Target, a CinA family protein from Terrimonas ferruginea (possibly one domain of it): MINANLLNPIRDHLIQEQETLAVAESVTSGLLQFMFSQVDEASRFYEGGITVYNLQQKIRQLAVDPVHARQTNCVSEKVAEQMAKHVARLFGSNWGIGITGYASPVPEGNNKVYAYLAIAHGKEICYKGRLEAPEENAMAANQNYYAKSALTKLLMCLEQVVS

Starting binder, a 125-residue nanobody: QVQLQESGGGLVQPGGSLRLSCAASGLTSDRYIMGWFRQAPGKEREFVAMILWSSGLADYADSVKGRFTISRDNGKNTVYLQMDSLKPEDTAVYYCAARRPTGFLSPEAESFDSWGQGTQVTVSS

Computed backbone of the complex, before any changes:
């Protein structure tokens, strides 16, 4: 199992706290959803997720602010936060992850490769930030980097809650 | 009471490397977050890196990603900051800091309870 060193502790924390998780993806295109599905006992904490690959679907499925999303080509901290909070609401989970960004250099991103990640717990944002990715590689390598970063930040958040 | 003592600062040329150490005592649990901050003259203290004491998971300021590495040795109660590819803008007093879990991954200095005395790092030719 890929990323077992992150996924297994995430599972153990969520099951111990009797909490659940949902994910909203854009740039990672279902990769986080796949990774969580590979974990033993996933049905005890993983509610599922959604890939919202364009503006219309972010608005329709997750009620992302259409004016702000249009102005930022859906790639901003606020869009990631809305995706995280609203996917948790959509699935009735305690935790939500939202990620939106670029997996390859394109003019809309000023030819840089980056994504915004947000992690919600209830109504609060535990993590929000920008992930920079190497510009040199195939899309899949950047998508895997983003997914692993999301797992890392989620585990860090989970370790902070149980104090 | 947590006490922190930095060492390893000094003068280095651009492109050089330094390794800072922070000896910690009085940690009452394995749940602390340890961090490094820096303060250049006339500027506010800024986040550099943090590490979860228990798991070793780390996070970095964008300005140092790929150049700096935070690590820890639980057996020696010590946190390290390996600084590579140093630039003149890295010149600052570097502070070790510690905090208890808060439920958020806040990198702000105000969230940290304990601070070291600081160690000077100067990057110039």
């Amino acid at each position: 199992m890929i990323n077992a060193n992150l996924l297994n502790p995430i599972r153990d924390h969520l099951i111990q706290e009797q909490e659940t998780l949902a994910v909203a993806e854009s740039v990672t295109s279902g990769l986080l959803q796949f990774m969580f599905s590979q974990v033993d006992e996933a049905s005890r904490f993983y509610e599922g997720g959604i890939t919202v690959y364009n503006l219309q679907q972010k608005i329709r499925q997750l009620a992302v602010d259409p004016v702000h999303a249009r102005q930022t080509n859906c790639v901003s901290e606020k869009v990631a936060e809305q995706m995280a909070k609203h996917v948790a609401r959509l699935f009735g989970s305690n935790w939500g992850i939202g990620i939106t960004g670029y997996a390859s250099p394109v003019p809309e991103g000023n030819n840089k490769v980056y994504a915004y990640l947000a992690i919600a717990h209830g109504k609060e944002i535990c993590y929000k930030g920008r992930l920079e990715a190497p510009e040199e590689n195939a899309m899949a390598a950047n998508q895997n980097y983003y997914a692993k970063s999301a797992l890392t930040k989620l585990l860090m958040c989970l370790e902070q809650v149980v104090s | 009471q947590v006490q922190l003592q930095e060492s390893g600062g000094g003068l280095v040329q651009p492109g050089g490397s330094l390794r800072l150490s922070c000896a910690a005592s009085g940690l009452t649990s394995d749940r602390y977050i340890m961090g490094w901050f820096r303060q250049a003259p006339g500027k506010e203290r800024e986040f550099v890196a943090m590490i979860l004491w228990s798991s070793g998971l780390a996070d970095y300021a964008d300005s140092v990603k790929g150049r700096f590495t935070i690590s820890r040795d639980n057996g020696k109660n010590t946190v390290y900051l390996q600084m590579d590819s140093l630039k003149p803008e890295d010149t600052a007093v570097y502070y070790c800091a510690a905090r208890r879990p808060t439920g958020f991954l806040s990198p702000e200095a105000e969230s940290f309870d304990s601070w070291g005395q600081g160690t000077q790092v100067t990057v110039s030719s």

The site combined a helical surface, including target K153, L155, M156, C157, E159 and Q160, with strand residues such as I125, C126 and Y127. At the start, the binder's CDR2 lay against the helical part, while CDR3 reached both target Q160 and the strand. Residues are numbered sequentially along each chain, without an antibody numbering scheme. All structures and changes in binding were computed, and none was measured in the lab.

A script chose the mutations, and each step was compared with the template, meaning the best design up to that point.

## Step 1: L57T and G103R

When L57T and G103R were introduced into the starting design, predicted binding declined. In CDR2, L57 had rested against target L155 and M156, while G103 in CDR3 had formed a backbone-to-backbone hydrogen bond with target Q160. The double mutant could not be placed reliably on the target, and the decline could not be assigned to either mutation. The starting design remained the template.

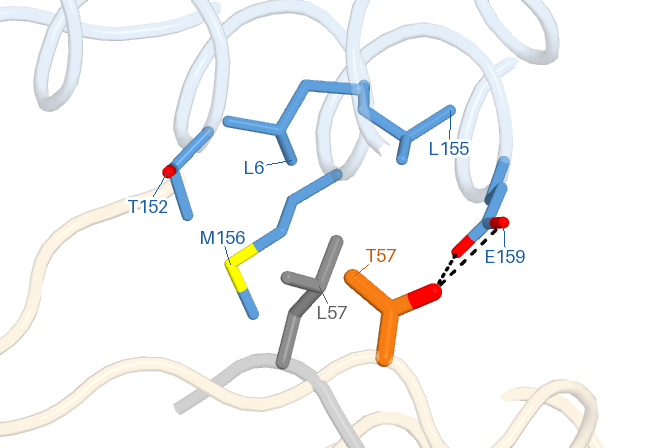
L57T, with the old side chain in gray, the new one in orange, and target L6, T152, L155, M156 and E159 in blue. Each close-up shows one of several predicted models, with close polar atoms joined by dashes; the description keeps to bonds found in a majority of the models.

## Step 2: P101F and T102S

Together, P101F and T102S in CDR3 were expected to strengthen the complex. F101 lay against target Q160 as the proline had, and S102, like the threonine, only grazed it. Elsewhere, binder D59 gained packing with target M156, binder D62 with target E132, and the backbone of binder F104 formed a hydrogen bond to Q160.

An aromatic ring offers a broad face to a glutamine, and removing proline frees the backbone, so the loop may have settled better. The two contributions were not separated, and both mutations entered the template.

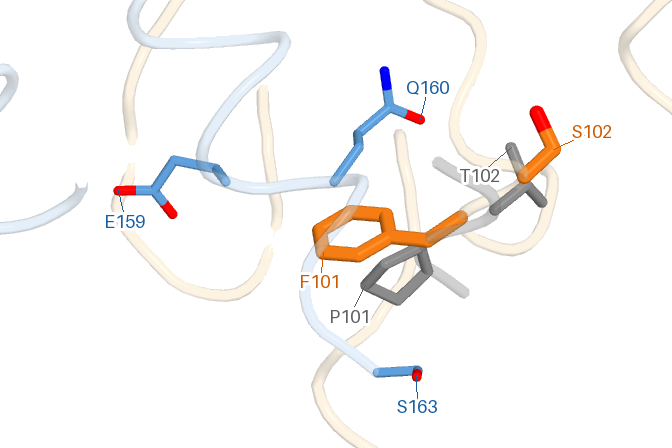
P101F and T102S beside target E159, Q160 and S163.

## Step 3: S54E

In the model, S54E appeared to leave the binder far worse at binding the target. This CDR2 serine had sat just within reach of target E159, and the mutant had no dependable bound structure. A longer, negatively charged side chain next to that glutamate probably caused repulsion. S54 was retained.

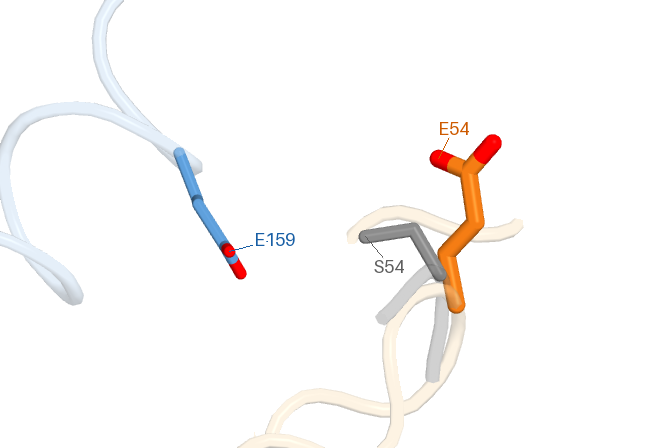
S54E near target E159.

## Step 4: F104W

F104W greatly weakened predicted affinity. In CDR3, F104 had leaned on target I125 and C126 while its backbone hydrogen-bonded to Q160. The tryptophan variant's placement was too uncertain to assign contacts. Both residues are aromatic, but the larger double ring may not have fitted beside the strand. The template kept F104.

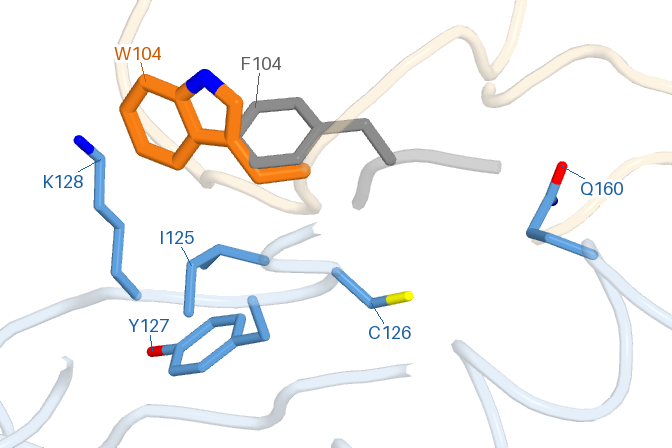
F104W with target I125, C126, Y127, K128 and Q160.

## Step 5: G103L

G103L within CDR3 strongly disfavored modelled binding and was dropped. In this template, the glycine made only light contact with target C126, Q160 and V161. With leucine, no convincing complex emerged. A branched, nonpolar side chain may have been hard to accommodate at this point in the loop.

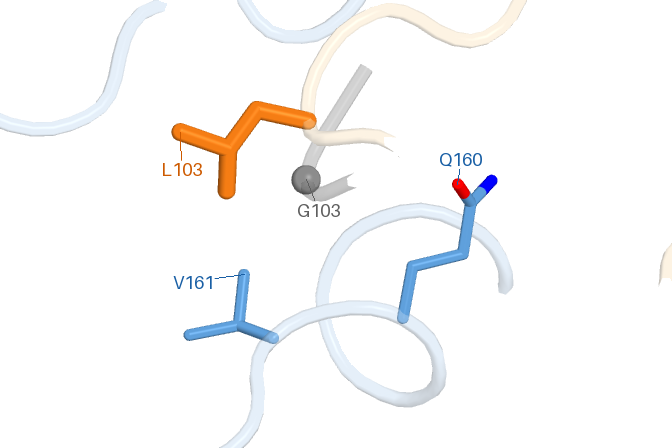
G103L beside target Q160 and V161.

## Step 6: D59S

Computationally, the binder carrying D59S bound much less favorably than the template. D59 in CDR2 had formed a salt bridge with target K153 and nestled against both K153 and M156. Serine is shorter and uncharged, so losing the charge pair was the likely cause, although the mutant gave no trustworthy structure to check. D59 stayed.

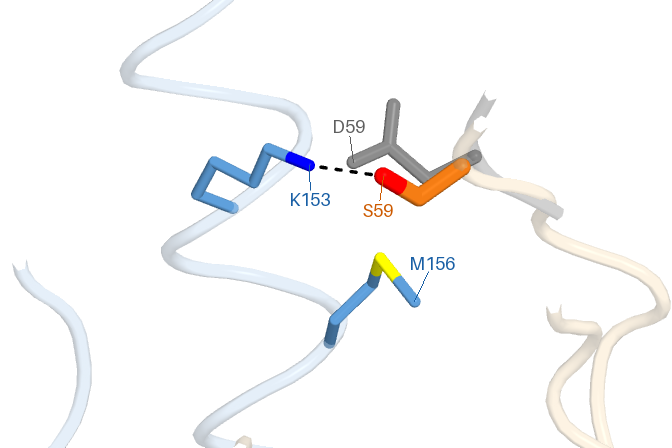
D59S with target K153 and M156.

## Step 7: A58M

When A58M was introduced into the template, predicted binding fell sharply. The CDR2 alanine had only brushed target T152 and M156, and the methionine variant could not be positioned with confidence. Such faint contacts did not explain the loss, though the extra bulk might have disturbed the neighboring binder residues L57 and D59. The mutation was discarded.

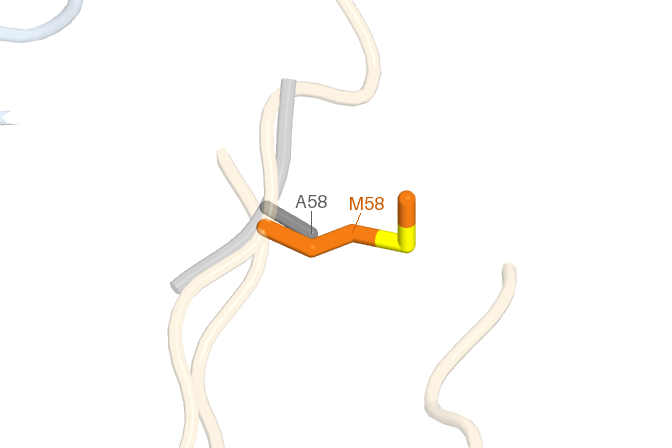
A58M, with no target residue close enough to be drawn.

## Step 8: F101N

F101N was expected to weaken the complex severely. The binder's phenylalanine had lain against target Q160, whereas the asparagine variant had no well-defined binding mode. Asparagine can in principle hydrogen-bond with glutamine, but a small polar group apparently could not replace the ring's packing surface. The template was unchanged.

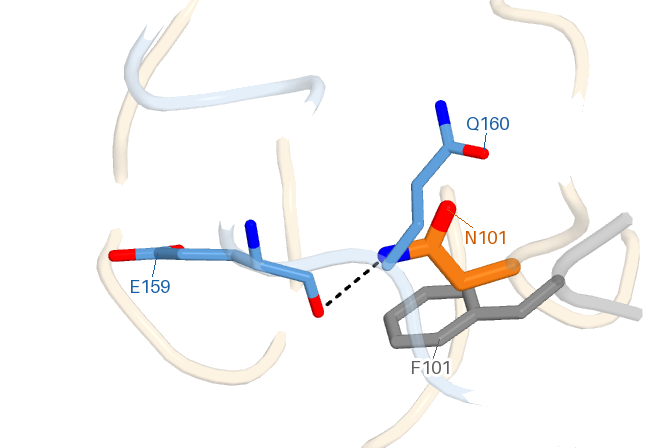
F101N next to target E159 and Q160.

## Step 9: G103R

In the model, G103R on its own appeared to make the binder better at binding the target. Where glycine had skimmed target C126, Q160 and V161, arginine reached out to hydrogen-bond with target H121. The backbone bond from binder F104 to target Q160 was lost.

A flexible side chain with a polar tip could reach a partner that leucine could not bond with, which may explain the contrast with step 5. R103 joined the template.

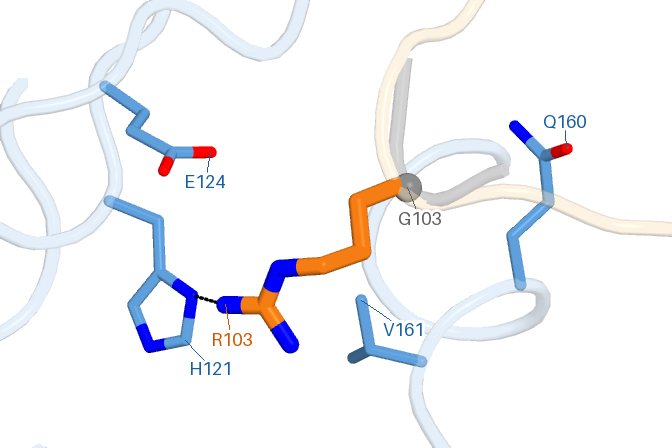
G103R with target H121, E124, Q160 and V161.

## Step 10: S55N

S55N sharply lowered predicted affinity and was not kept. This CDR2 serine had hydrogen-bonded to target E159, and the mutant's position on the target was unresolved. Asparagine can also donate a hydrogen bond, so the loss suggested that the size and geometry of the small hydroxyl mattered as well as its polarity.

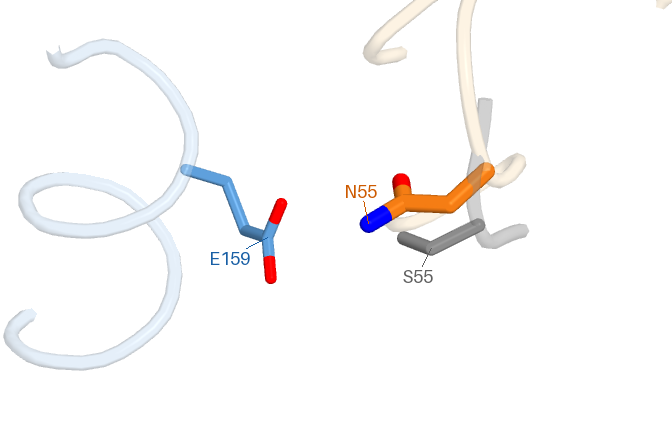
S55N beside target E159.

## Step 11: R99W

R99W within CDR3 heavily disfavored binding in the prediction. R99 had hydrogen-bonded to target Q160 in the starting design but made only marginal contact in this template, too little to account for the result. No reliable complex was obtained with tryptophan. The arginine, which was retained, may have supported the shape of the loop.

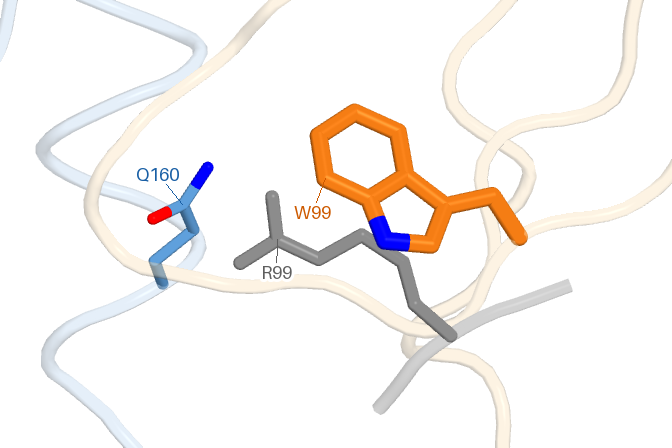
R99W near target Q160.

## Step 12: F101A

Computationally, the binder carrying F101A compared very unfavorably with the template. Alanine still contacted target Q160, and binder L52 gained packing there too. Farther away, however, binder D59 lost its packing with target T152, as did the binder's framework residue K65 with target Y145.

Merely touching Q160 was evidently not enough, and the ring may have helped set the angle of the whole nanobody. F101 stayed.

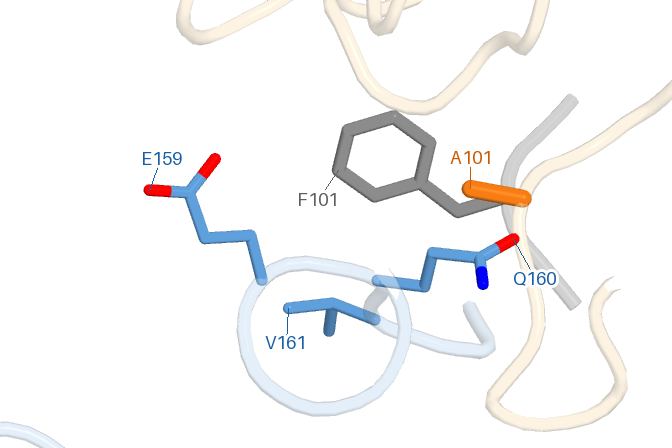
F101A with target E159, Q160 and V161.

## Step 13: D59W

When D59W was introduced, predicted binding dropped steeply. In the template, the aspartate fitted against target T152, K153 and M156 and held its salt bridge with K153. The tryptophan variant found no clear bound position. With both a small and a large neutral replacement faring badly, the missing negative charge was the simplest explanation. D59 was again retained.

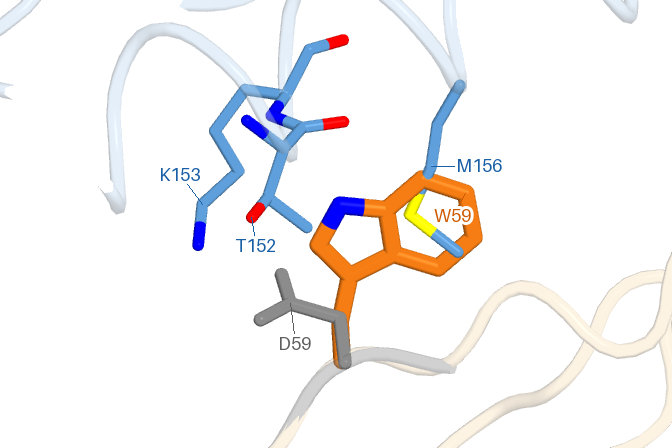
D59W laid onto the earlier design's pose, with target T152, K153 and M156.

## Step 14: F101R

F101R was expected to leave the complex much weaker and was set aside. It removed the ring that sat against target Q160, and the model could not establish what arginine did instead. Arginine is large but flexible and charged, so size alone did not seem to satisfy this binder position.

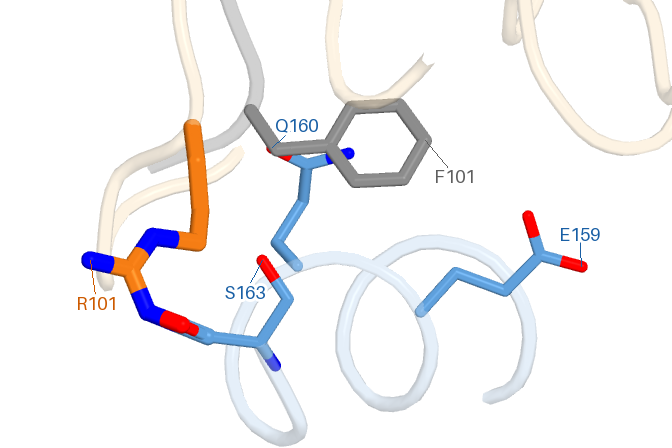
F101R beside target E159, Q160 and S163.

## Step 15: L57T

In the model, L57T appeared to leave the binder better at binding, and it was carried forward. Leucine had contacted target L155 and M156. Threonine kept L155, gave up M156 and added a hydrogen bond to target E159. Its methyl and hydroxyl groups plausibly suited this border between nonpolar and acidic surface.

The template now held both mutations that had lowered predicted binding in step 1. It differed from that variant only by P101F and T102S, suggesting that their effect depended on the surrounding CDR3 sequence.

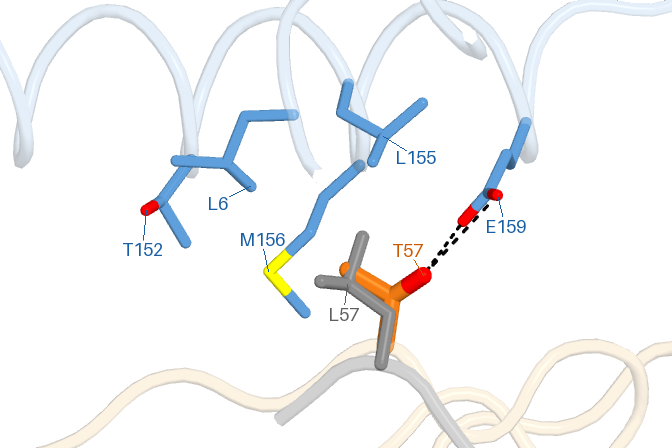
L57T with target L6, T152, L155, M156 and E159.

## Step 16: D59Y and F101W

D59Y combined with F101W greatly reduced predicted affinity. Binder D59 had contacted target T152, K153 and M156, and binder F101 had covered target Q160. The double mutant yielded no credible arrangement. Tyrosine could not preserve the salt bridge to K153, and tryptophan may have been too bulky, but their effects could not be separated. Neither was kept.

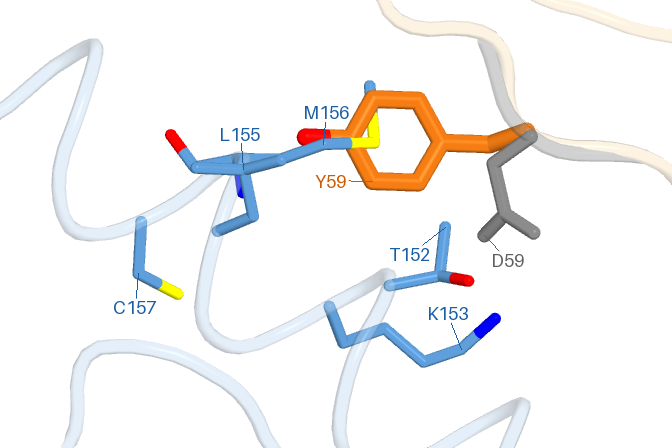
D59Y laid onto the earlier design's pose, with target T152, K153, L155, M156 and C157.

## Step 17: P107E

P107E within CDR3 favored modelled binding and entered the template. The proline had made no consistent contact with the target, whereas glutamate formed a salt bridge with target K153, already the partner of binder D59.

Binder D62 also gained packing with target L131, and binder F104 recovered its backbone bond to target Q160. In exchange, F104 lost its packing with target I125 and C126, and binder R103 lost its bond to target H121. The new charge pair probably helped outweigh these losses, though removing proline may also have reshaped the loop.

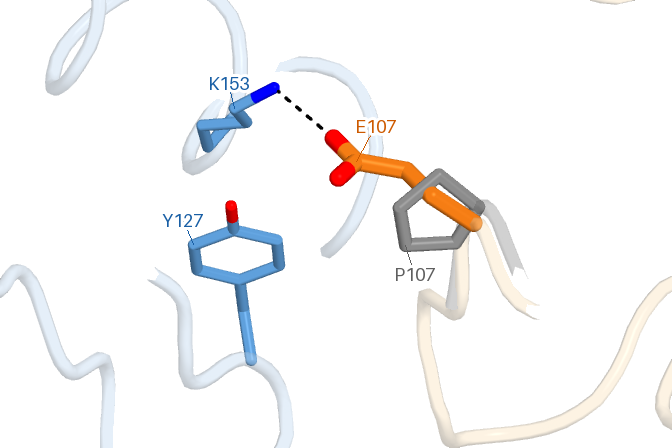
P107E beside target Y127 and K153.

## The resulting design

The best design overall: QVQLQESGGGLVQPGGSLRLSCAASGLTSDRYIMGWFRQAPGKEREFVAMILWSSGTADYADSVKGRFTISRDNGKNTVYLQMDSLKPEDTAVYYCAARRFSRFLSEEAESFDSWGQGTQVTVSS

It carried L57T, P101F, T102S, G103R and P107E. It was predicted to bind far better than the starting nanobody, and its interface was modelled with confidence.

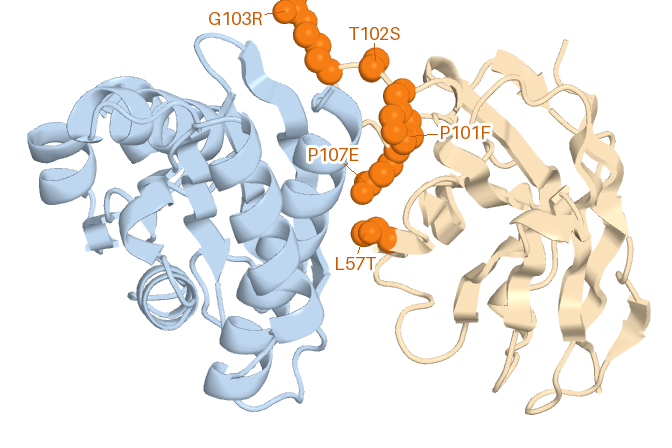
The whole final complex, with the target in pale blue, the binder in pale orange and the side chains that differ from the start as orange spheres.

## What the target wants from a binder

The predictions favored acidic side chains at binder positions 59 and 107, both paired with target K153, and small hydroxyl residues at 55 and 57, both hydrogen-bonded to target E159. Between those charges, target M156 was covered by the binder's nonpolar M50, L52 and L105. L105 also tied the helical surface to the strand, contacting target Y127 and pairing backbones with C126.

At target Q160, the predictions favored phenylalanine at binder position 101, accompanied by packing from I33 and backbone hydrogen bonds from S102 and F104. Arginine was preferred at 103 once F101 and S102 were present, although its bond to target H121 did not persist. The binder's framework contributed polar contacts, from D62 to target E132 and Y145 and from K65 to target Y145 and S149, but neither position was mutated.

The predictions argued against removing the binder's charge at 59, placing an acid at 54 near target E159, or replacing F101 with a small, polar or charged residue. They also disfavored asparagine at 55, methionine at 58, leucine at 103 and tryptophan at 99 or 104, so even a lightly contacting position did not necessarily tolerate added bulk.